# Side-chain replacements in a nanobody against ALG13

The target is the UDP-N-acetylglucosamine transferase subunit ALG13 from Alphaproteobacteria: MILLTVGTQLPFDRLVQIMDTIAPDLSETIFAQIGHGQYIPRNFEFCRMALPEELAEKFASASRIVSHAGTGSVLTARRYHKPIILFPRRASLGEHRNDHQLATCQQLDGAPGLSVAYDETELRDLLRTDLAAIATEPTSIGAGSKLGRGIANYIRRIDNDEH

The starting binder is a nanobody of 124 residues: EVQLLESGGGLVQPGGSLRLSCAASGFTVDDYLMSWVRQAPGKGPEWVSGIMAGSDNTYYARSVEGRFTISRDNSKNTLYLQMNSLRAEDTAVYYCAKNDDGLLFADLDFFDHRGQGTLVTVSS

Folding the sequences together gives this model.
């Protein structure tokens, strides 16, 4: 099962709609946390807000994660040793106040177990690729690791500077 | 600089009430998902409650639902937790935590920032 999360802080209808369009072409099912956006997916099950125990269960059972470029999503995916595809929010589309997620993606792209898609075509290509090789990527990066904490601290500094 | 300061903890009898406060500086609380997380002595952290950015949508752990109420006062940039019908198992250090990812975490290491905590002791 693919876990899709957009978080719940800001709507991300563009990502939910792209994943809904891709879903019929995939051999895996999707479960999505879609927050409070307006778009309602037709091709997969969803919730608006997963409580921490439910979220942990979804991360543990997932084969791969598709997510907005949030710090917690990255660190949690690494704690559960799951490959993650990031899809950044864009300020020009009213999805975020700034382009911190885009900058985060540009800095993290190419890290072990982490891929970035900037549009539907790239996301579709990544999702159709056999991710078994990604699942065997090093798992030394986790929520409690020195590198994982460094990533979280870096993202936090960027967010604070952009206030 | 981002800072969170919890207060309002103390000793209370079972069935009593307390109100916790979290004064924030360096950011606007209404812009983020804010959470209360507690840690009982010798136990792992437990997520208690969350309030969404820019809305009145609130979420609670099953263990506290119906007894606790999270709220926010944007004019004071302060988060609150009203705790009613307190039980011995509510004894813990309570932390408020800032989250910019929009996911609800139990583990305090996943939050961008958290306070130092305030101790709540429920004992007869």
């Amino acid at each position: 099962m693919i876990l899709l999360t957009v978080g719940t802080q800001l709507p991300f209808d563009r990502l939910v709609q792209i994943m809904d369009t891709i879903a019929p072409d995939l051999s895996e099912t999707i479960f999505a946390q879609i927050g409070h956006g307006q778009y309602i997916p037709r091709n997969f099950e969803f919730c608006r807000m997963a409580l921490p125990e439910e979220l942990a269960e979804k991360f543990a059972s997932a084969s791969r994660i598709v997510s907005h470029a949030g710090t917690g999503s990255v660190l949690t995916a690494r704690r559960y040793h799951k490959p993650i595809i990031l899809f950044p929010r864009r300020a020009s589309l009213g999805e975020h106040r700034n382009d911190h997620q885009l900058a985060t993606c540009q800095q993290l792209d190419g890290a072990p177990g982490l891929s970035v898609a900037y549009d539907e075509t790239e996301l579709r290509d990544l999702l159709r690729t056999d991710l078994a090789a990604i699942a065997t990527e090093p798992t030394s990066i986790g929520a409690g690791s020195k590198l994982g904490r460094g990533i979280a601290n870096y993202i936090r500094r960027i967010d604070n500077d952009e206030h | 600089e981002v800072q969170l300061l919890e207060s309002g903890g103390g000793l209370v009898q079972p069935g009593g009430s307390l109100r916790l406060s979290c004064a924030a500086s360096g950011f606007t609380v209404d812009d983020y998902l804010m959470s209360w997380v507690r840690q009982a002595p010798g136990k792992g952290p437990e997520w208690v409650s969350g309030i969404m950015a820019g809305s009145d949508n609130t979420y609670y752990a099953r263990s506290v639902e119906g007894r606790f109420t999270i709220s926010r006062d944007n004019s004071k940039n302060t988060l609150y937790l009203q705790m009613n019908s307190l039980r011995a198992e509510d004894t813990a250090v309570y932390y408020c935590a800032k989250n910019d990812d929009g996911l609800l975490f139990a583990d305090l290491d996943f939050f961008d920032h958290r306070g130092q905590g305030t101790l709540v002791t429920v004992s007869s």

The site combines target loops, including T8, Q9, H36, M49 and L51, with helical stretches carrying P52, L55 and T71 to R79. The binder meets it with all three complementarity-determining regions (CDRs) and framework residue W47. Numbering is sequential along each chain and follows no antibody scheme.

All structures and outcomes here are computed, and none has been confirmed by experiment. Each mutant is built on and compared with the working design, the best variant so far.

## L103F and F111Y

Relative to the starting design, L103F with F111Y makes the predicted interaction with the target weaker. Both positions lie in CDR3. Binder L103 rests against target L55 and S73, whereas binder F111 only grazes target R156. The mutant cannot be placed reliably on the target, so its contacts are unknown. A phenyl ring may fit poorly where leucine sits, but the pair does not isolate that effect. The starting design is retained.

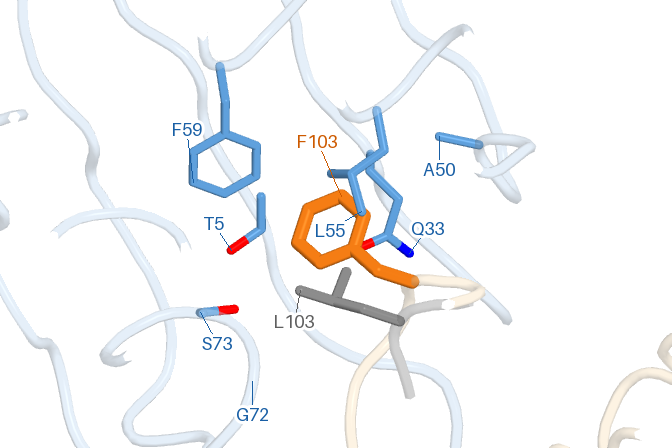
Binder L103F is shown with target T5, Q33, A50, L55, F59, G72 and S73, with the old side chain gray, the new one orange and target residues blue. The close-ups each come from a single predicted structure, whose polar contacts are dashed; only those that persist from model to model count as bonds in the text.

## Y32F and F111Y

With Y32F and F111Y, the modelled hold of the binder on the target tightens. In CDR1, Y32 lies against target H163 and hydrogen-bonds to it; F32, lacking the hydroxyl, only brushes target Q9 and H163. Binder Y111 makes no lasting contact.

Elsewhere, the backbone of binder D100 gains a hydrogen bond to target Q9, the backbones of binder D101 and target T8 pair up, and binder D112 no longer sits near the like charge of target D159. The benefit may thus come from a reseated CDR3, though neither replacement can be credited alone. Both enter the working design.

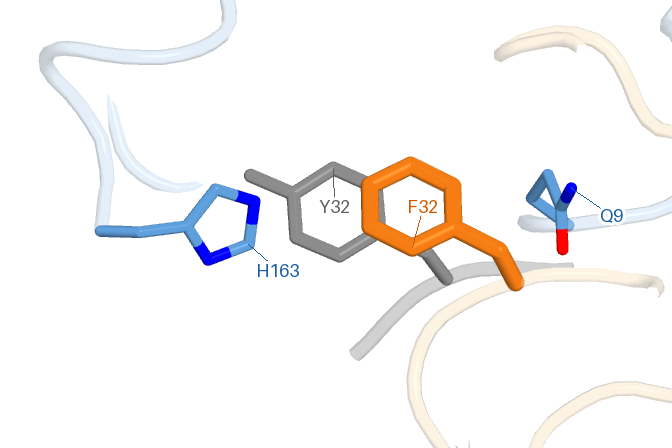
Binder Y32F is shown with target Q9 and H163.

## G102N

The computed verdict on G102N is greatly reduced binding. The backbone of this CDR3 glycine hydrogen-bonds to target T8. Asparagine keeps that bond and adds packing against target G7, T8 and Q9, but binder D100 and D101 lose their backbone bonds to target Q9 and T8. Glycine takes little room and permits unusual backbone angles, so a side chain here probably distorts the loop. G102 stays.

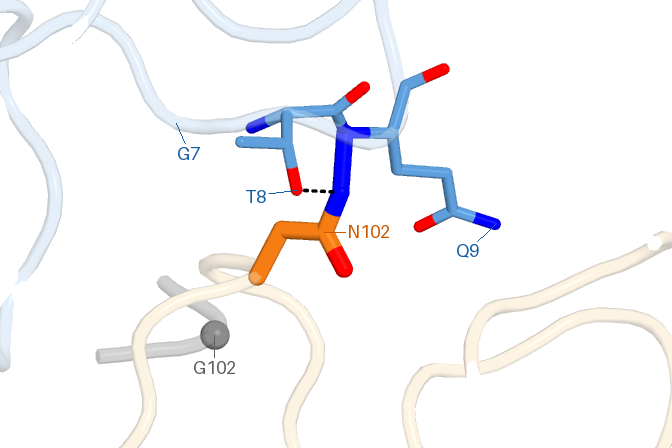
Binder G102N is shown with target G7, T8 and Q9.

## F32Y and F105P

F32Y with F105P leaves the predicted hold on the target far looser than in the working design. Beforehand, binder F32 has only glancing contacts, while F105 in CDR3 lies against target L55 and T76. No dependable bound arrangement emerges for the mutant. Proline removes the aromatic ring and constrains the backbone, making it a plausible cause, but its effect cannot be separated from that of restoring tyrosine. Neither replacement is kept.

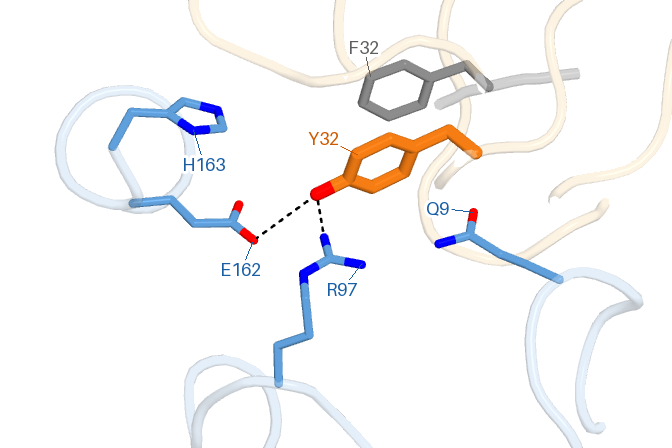
Binder F32Y is shown with target Q9, R97, E162 and H163.

## Y59I

Y59I gives a worse binder in the prediction. Tyrosine and isoleucine at this CDR2 position both touch target M49 and L51, so the local partners do not explain the loss. A flat ring may cover this nonpolar patch better than a short, branched chain. Farther away, binder D101 loses its bond to the target T71 backbone, and binder D112 again approaches target D159. Y59 stays.

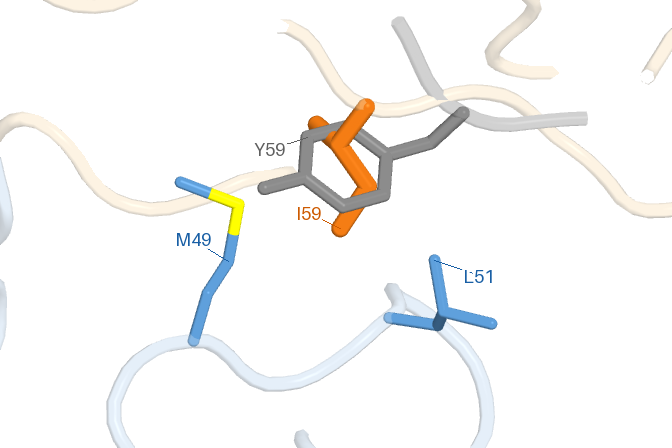
Binder Y59I is shown with target M49 and L51.

## L33I and H113V

The binder with L33I and H113V is expected to underperform the working design. In CDR1, L33 contacts target M49, and isoleucine reaches target T8 as well. At CDR3 position 113, neither residue engages the target consistently. Binder D100 and D101 lose their backbone bonds to target Q9 and T8, so isoleucine's branch near the backbone may disturb the fit there, although H113V could also contribute. Both are discarded.

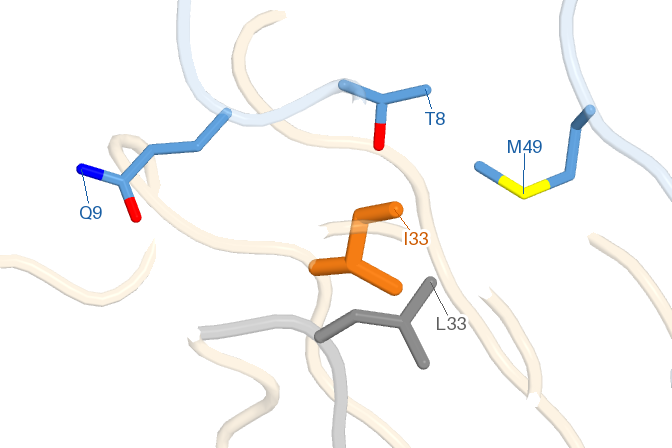
Binder L33I is shown with target T8, Q9 and M49.

## D101S

Relative to the working design, D101S makes the computed interaction weaker. This CDR3 aspartate nestles against target H68, G70 and G72, and hydrogen-bonds to the backbone of target T71, G72 and S73 and to the S73 side chain. These last residues begin a helix, where exposed backbone NH groups suit a carboxylate. Serine has only a backbone bond to target H68 and contact with target G72. Short and neutral, it apparently cannot sustain the network, and D101 stays.

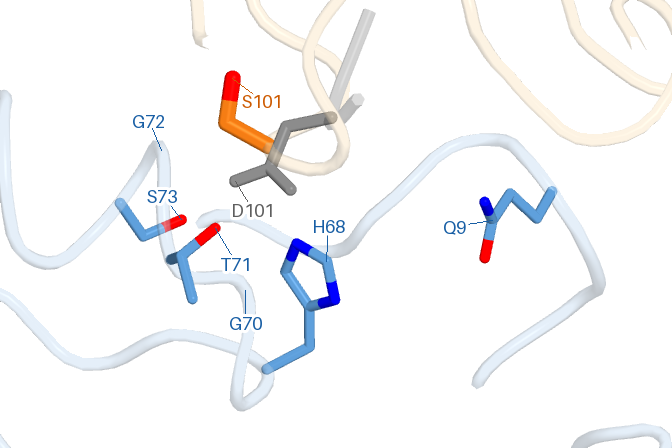
Binder D101S is shown with target Q9, H68, G70, T71, G72 and S73.

## F105V

With F105V, the predicted hold on the target loosens. The CDR3 phenylalanine presses against target L55 and T76, whereas valine only skims these residues and target P52. Binder D101 also loses its bonds to the backbone of target T8 and T71. Valine is still hydrophobic, so the missing property is probably reach. F105 is retained.

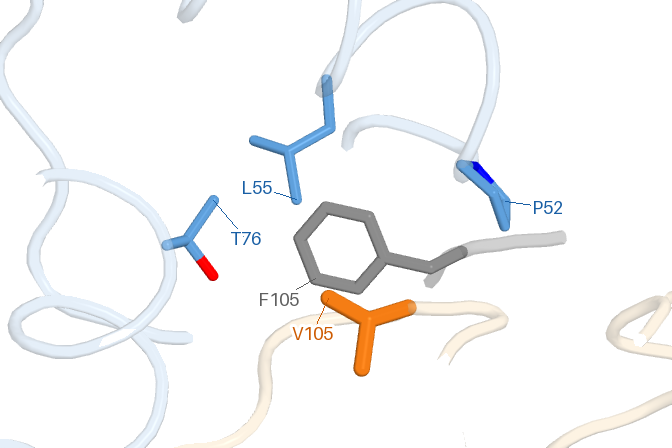
Binder F105V is shown with target P52, L55 and T76.

## F32H

The verdict on F32H is reduced predicted binding. Binder F32 lightly touches target Q9 and H163, and histidine keeps only the first of these. The backbone bonds from binder D100 and D101 to target Q9 and T8 disappear. Together with the earlier tyrosine variants, this suggests that a nonpolar ring at this CDR1 position helps indirectly, perhaps by supporting CDR3. F32 stays.

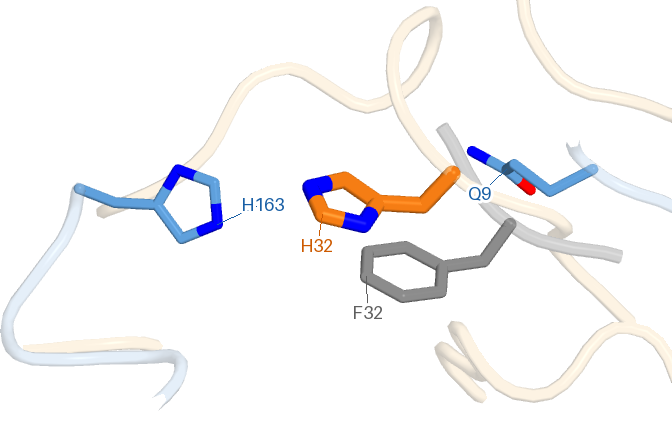
Binder F32H is shown with target Q9 and H163.

## D101Y

D101Y leaves the modelled hold on the target far looser than in the working design. The carboxylate that bonds to target T71 through S73 is gone, and the mutant's placement is too uncertain to assign contacts. Serine also lacks the charge but costs less, so tyrosine probably adds crowding against target G70 and G72. Aspartate is again retained.

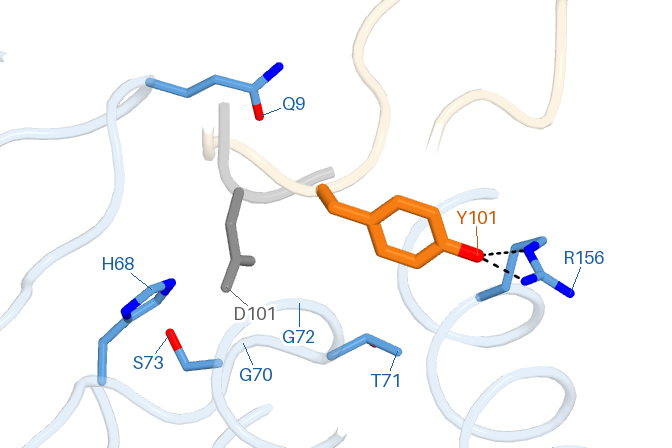
Binder D101Y is shown with target Q9, H68, G70, T71, G72, S73 and R156.

## F110L

F110L yields a better binder, as computed. In CDR3, F110 lies on target T76 and R79; leucine keeps R79 and exchanges T76 for target L75. A flexible aliphatic chain may fit this helix face better than a ring.

Binder D101 gains a backbone bond to target H68 and packing with target S73, and binder G102 takes over from it the backbone pairing with target T8. The bond from D101 to the target T71 backbone is lost, as in some poorer mutants, so a lost contact alone need not decide an outcome. F110L joins the working design.

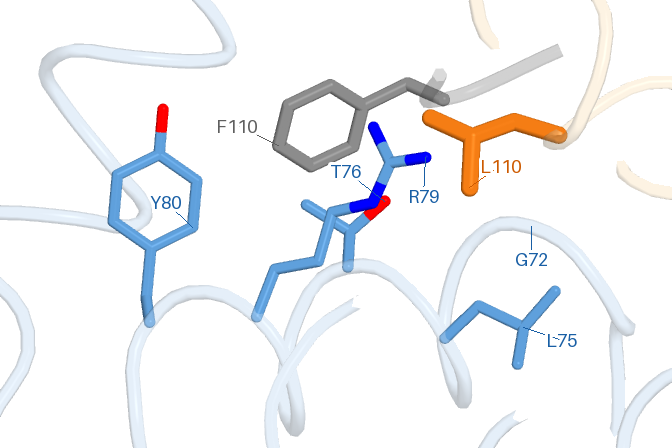
Binder F110L is shown with target G72, L75, T76, R79 and Y80.

## M52E

The binder with M52E is predicted to outbind the working design. In CDR2, methionine sits among target T8, H36 and M49. Glutamate preserves those contacts and adds a hydrogen bond to H36, while binder D100 gains bonds to the backbone and side chain of target T71. The likely advantage is that glutamate's methylene groups still pack while its tip offers the histidine a polar partner. M52E is carried forward.

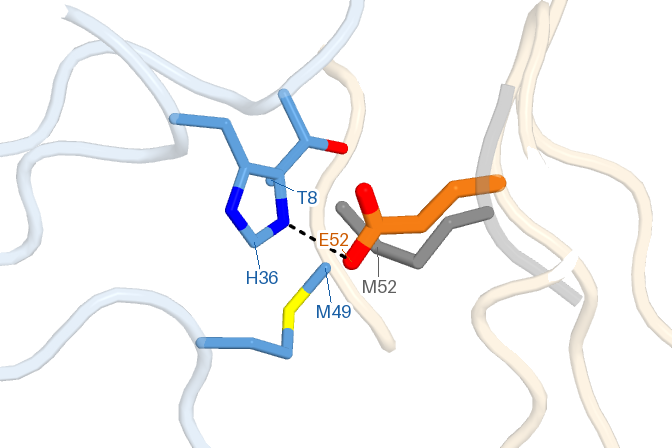
Binder M52E is shown with target T8, H36 and M49.

## N99D

Relative to the working design, N99D makes the predicted interaction neither clearly stronger nor weaker. Neither residue at this CDR3 position keeps contact with the target, which may be why the added charge matters little. Binder D100 gains packing with target T71, while binder F32 loses a contact it now has with target R97. N99 stays.

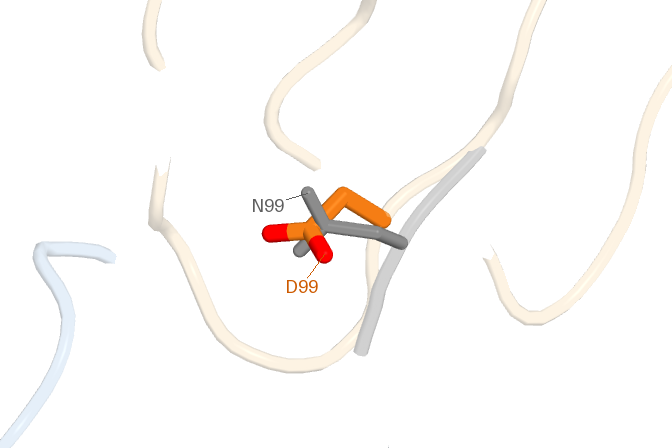
Binder N99D is shown, with no target residue close enough to draw.

## L103F and L104F

With L103F and L104F, the computed hold on the target loosens sharply. The partners of these CDR3 residues are unchanged: target T5, G7, Q33 and L55 for position 103, and target M49, L51 and P52 for position 104. However, binder E52 loses contact with target T8, and binder D100 loses its bonds to target T71.

The larger rings may prevent close seating. Both mutants containing L103F fare poorly, but neither tests it alone. The leucines stay.

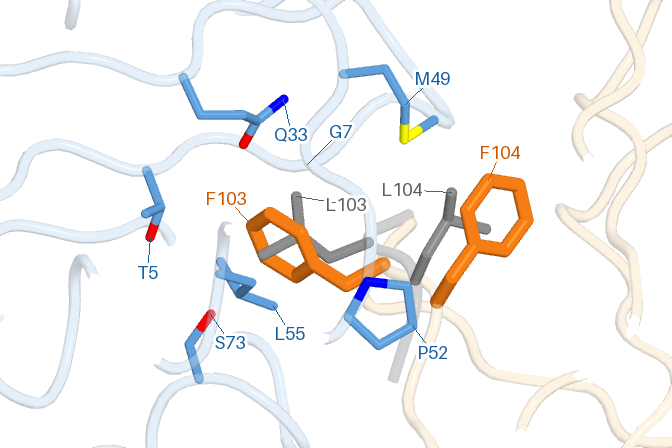
Binder L103F and L104F are shown with target T5, G7, Q33, M49, P52, L55 and S73.

## A106N

The modelled verdict on A106N is essentially unchanged binding. The CDR3 alanine scarcely reaches target P52, while asparagine settles against it. Meanwhile, binder E52 loses contact with target M49, and binder Y59 with target L51, so gains and losses may cancel. A106 is retained.

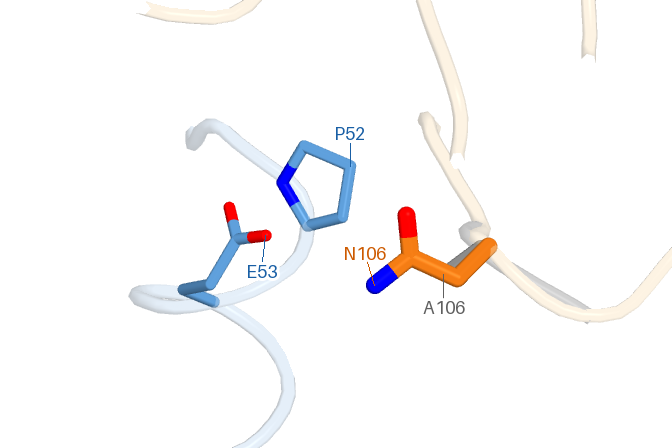
Binder A106N is shown with target P52 and E53.

## The final design

The best design carries Y32F, M52E, F110L and F111Y, and is predicted to bind far better than the start: EVQLLESGGGLVQPGGSLRLSCAASGFTVDDFLMSWVRQAPGKGPEWVSGIEAGSDNTYYARSVEGRFTISRDNSKNTLYLQMNSLRAEDTAVYYCAKNDDGLLFADLDLYDHRGQGTLVTVSS

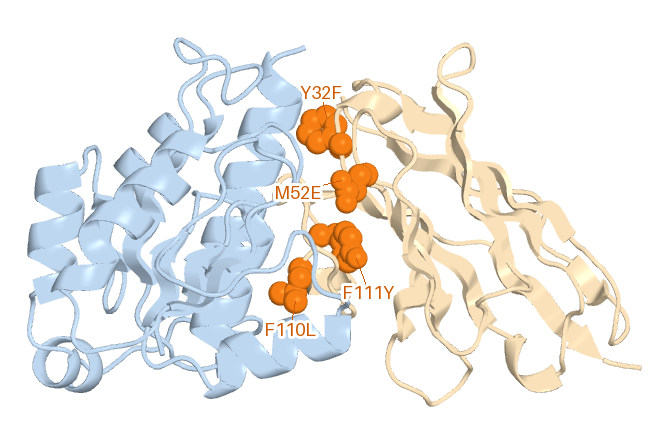
The whole final complex is shown with the target pale blue, the binder pale orange and side chains that differ from the start as orange spheres.

## What this target wants from a binder

The predictions favor a closely fitted CDR3, with aspartate at binder position 101 bonding to the helix start around target G72 and S73, and glycine at 102 beside target T8. Hydrophobic binder residues follow: leucine at 103 against target T5 and L55, leucine at 104 on target M49, L51 and P52, and phenylalanine at 105 reaching target L55. Leucine is preferred to phenylalanine at binder position 110, beside target L75 and R79. Binder D107 forms a salt bridge with that arginine, though its contribution is untested.

Outside CDR3, the predictions favor glutamate at binder position 52 to bond with target H36, tyrosine at 59 over target M49 and L51, and phenylalanine at 32. The replacements tried at binder positions 99 and 106 make little difference. The predictions argue against removing the carboxylate at 101, adding a side chain at 102, enlarging 103 and 104 together, or exchanging the rings at 59 and 105 for smaller branched chains.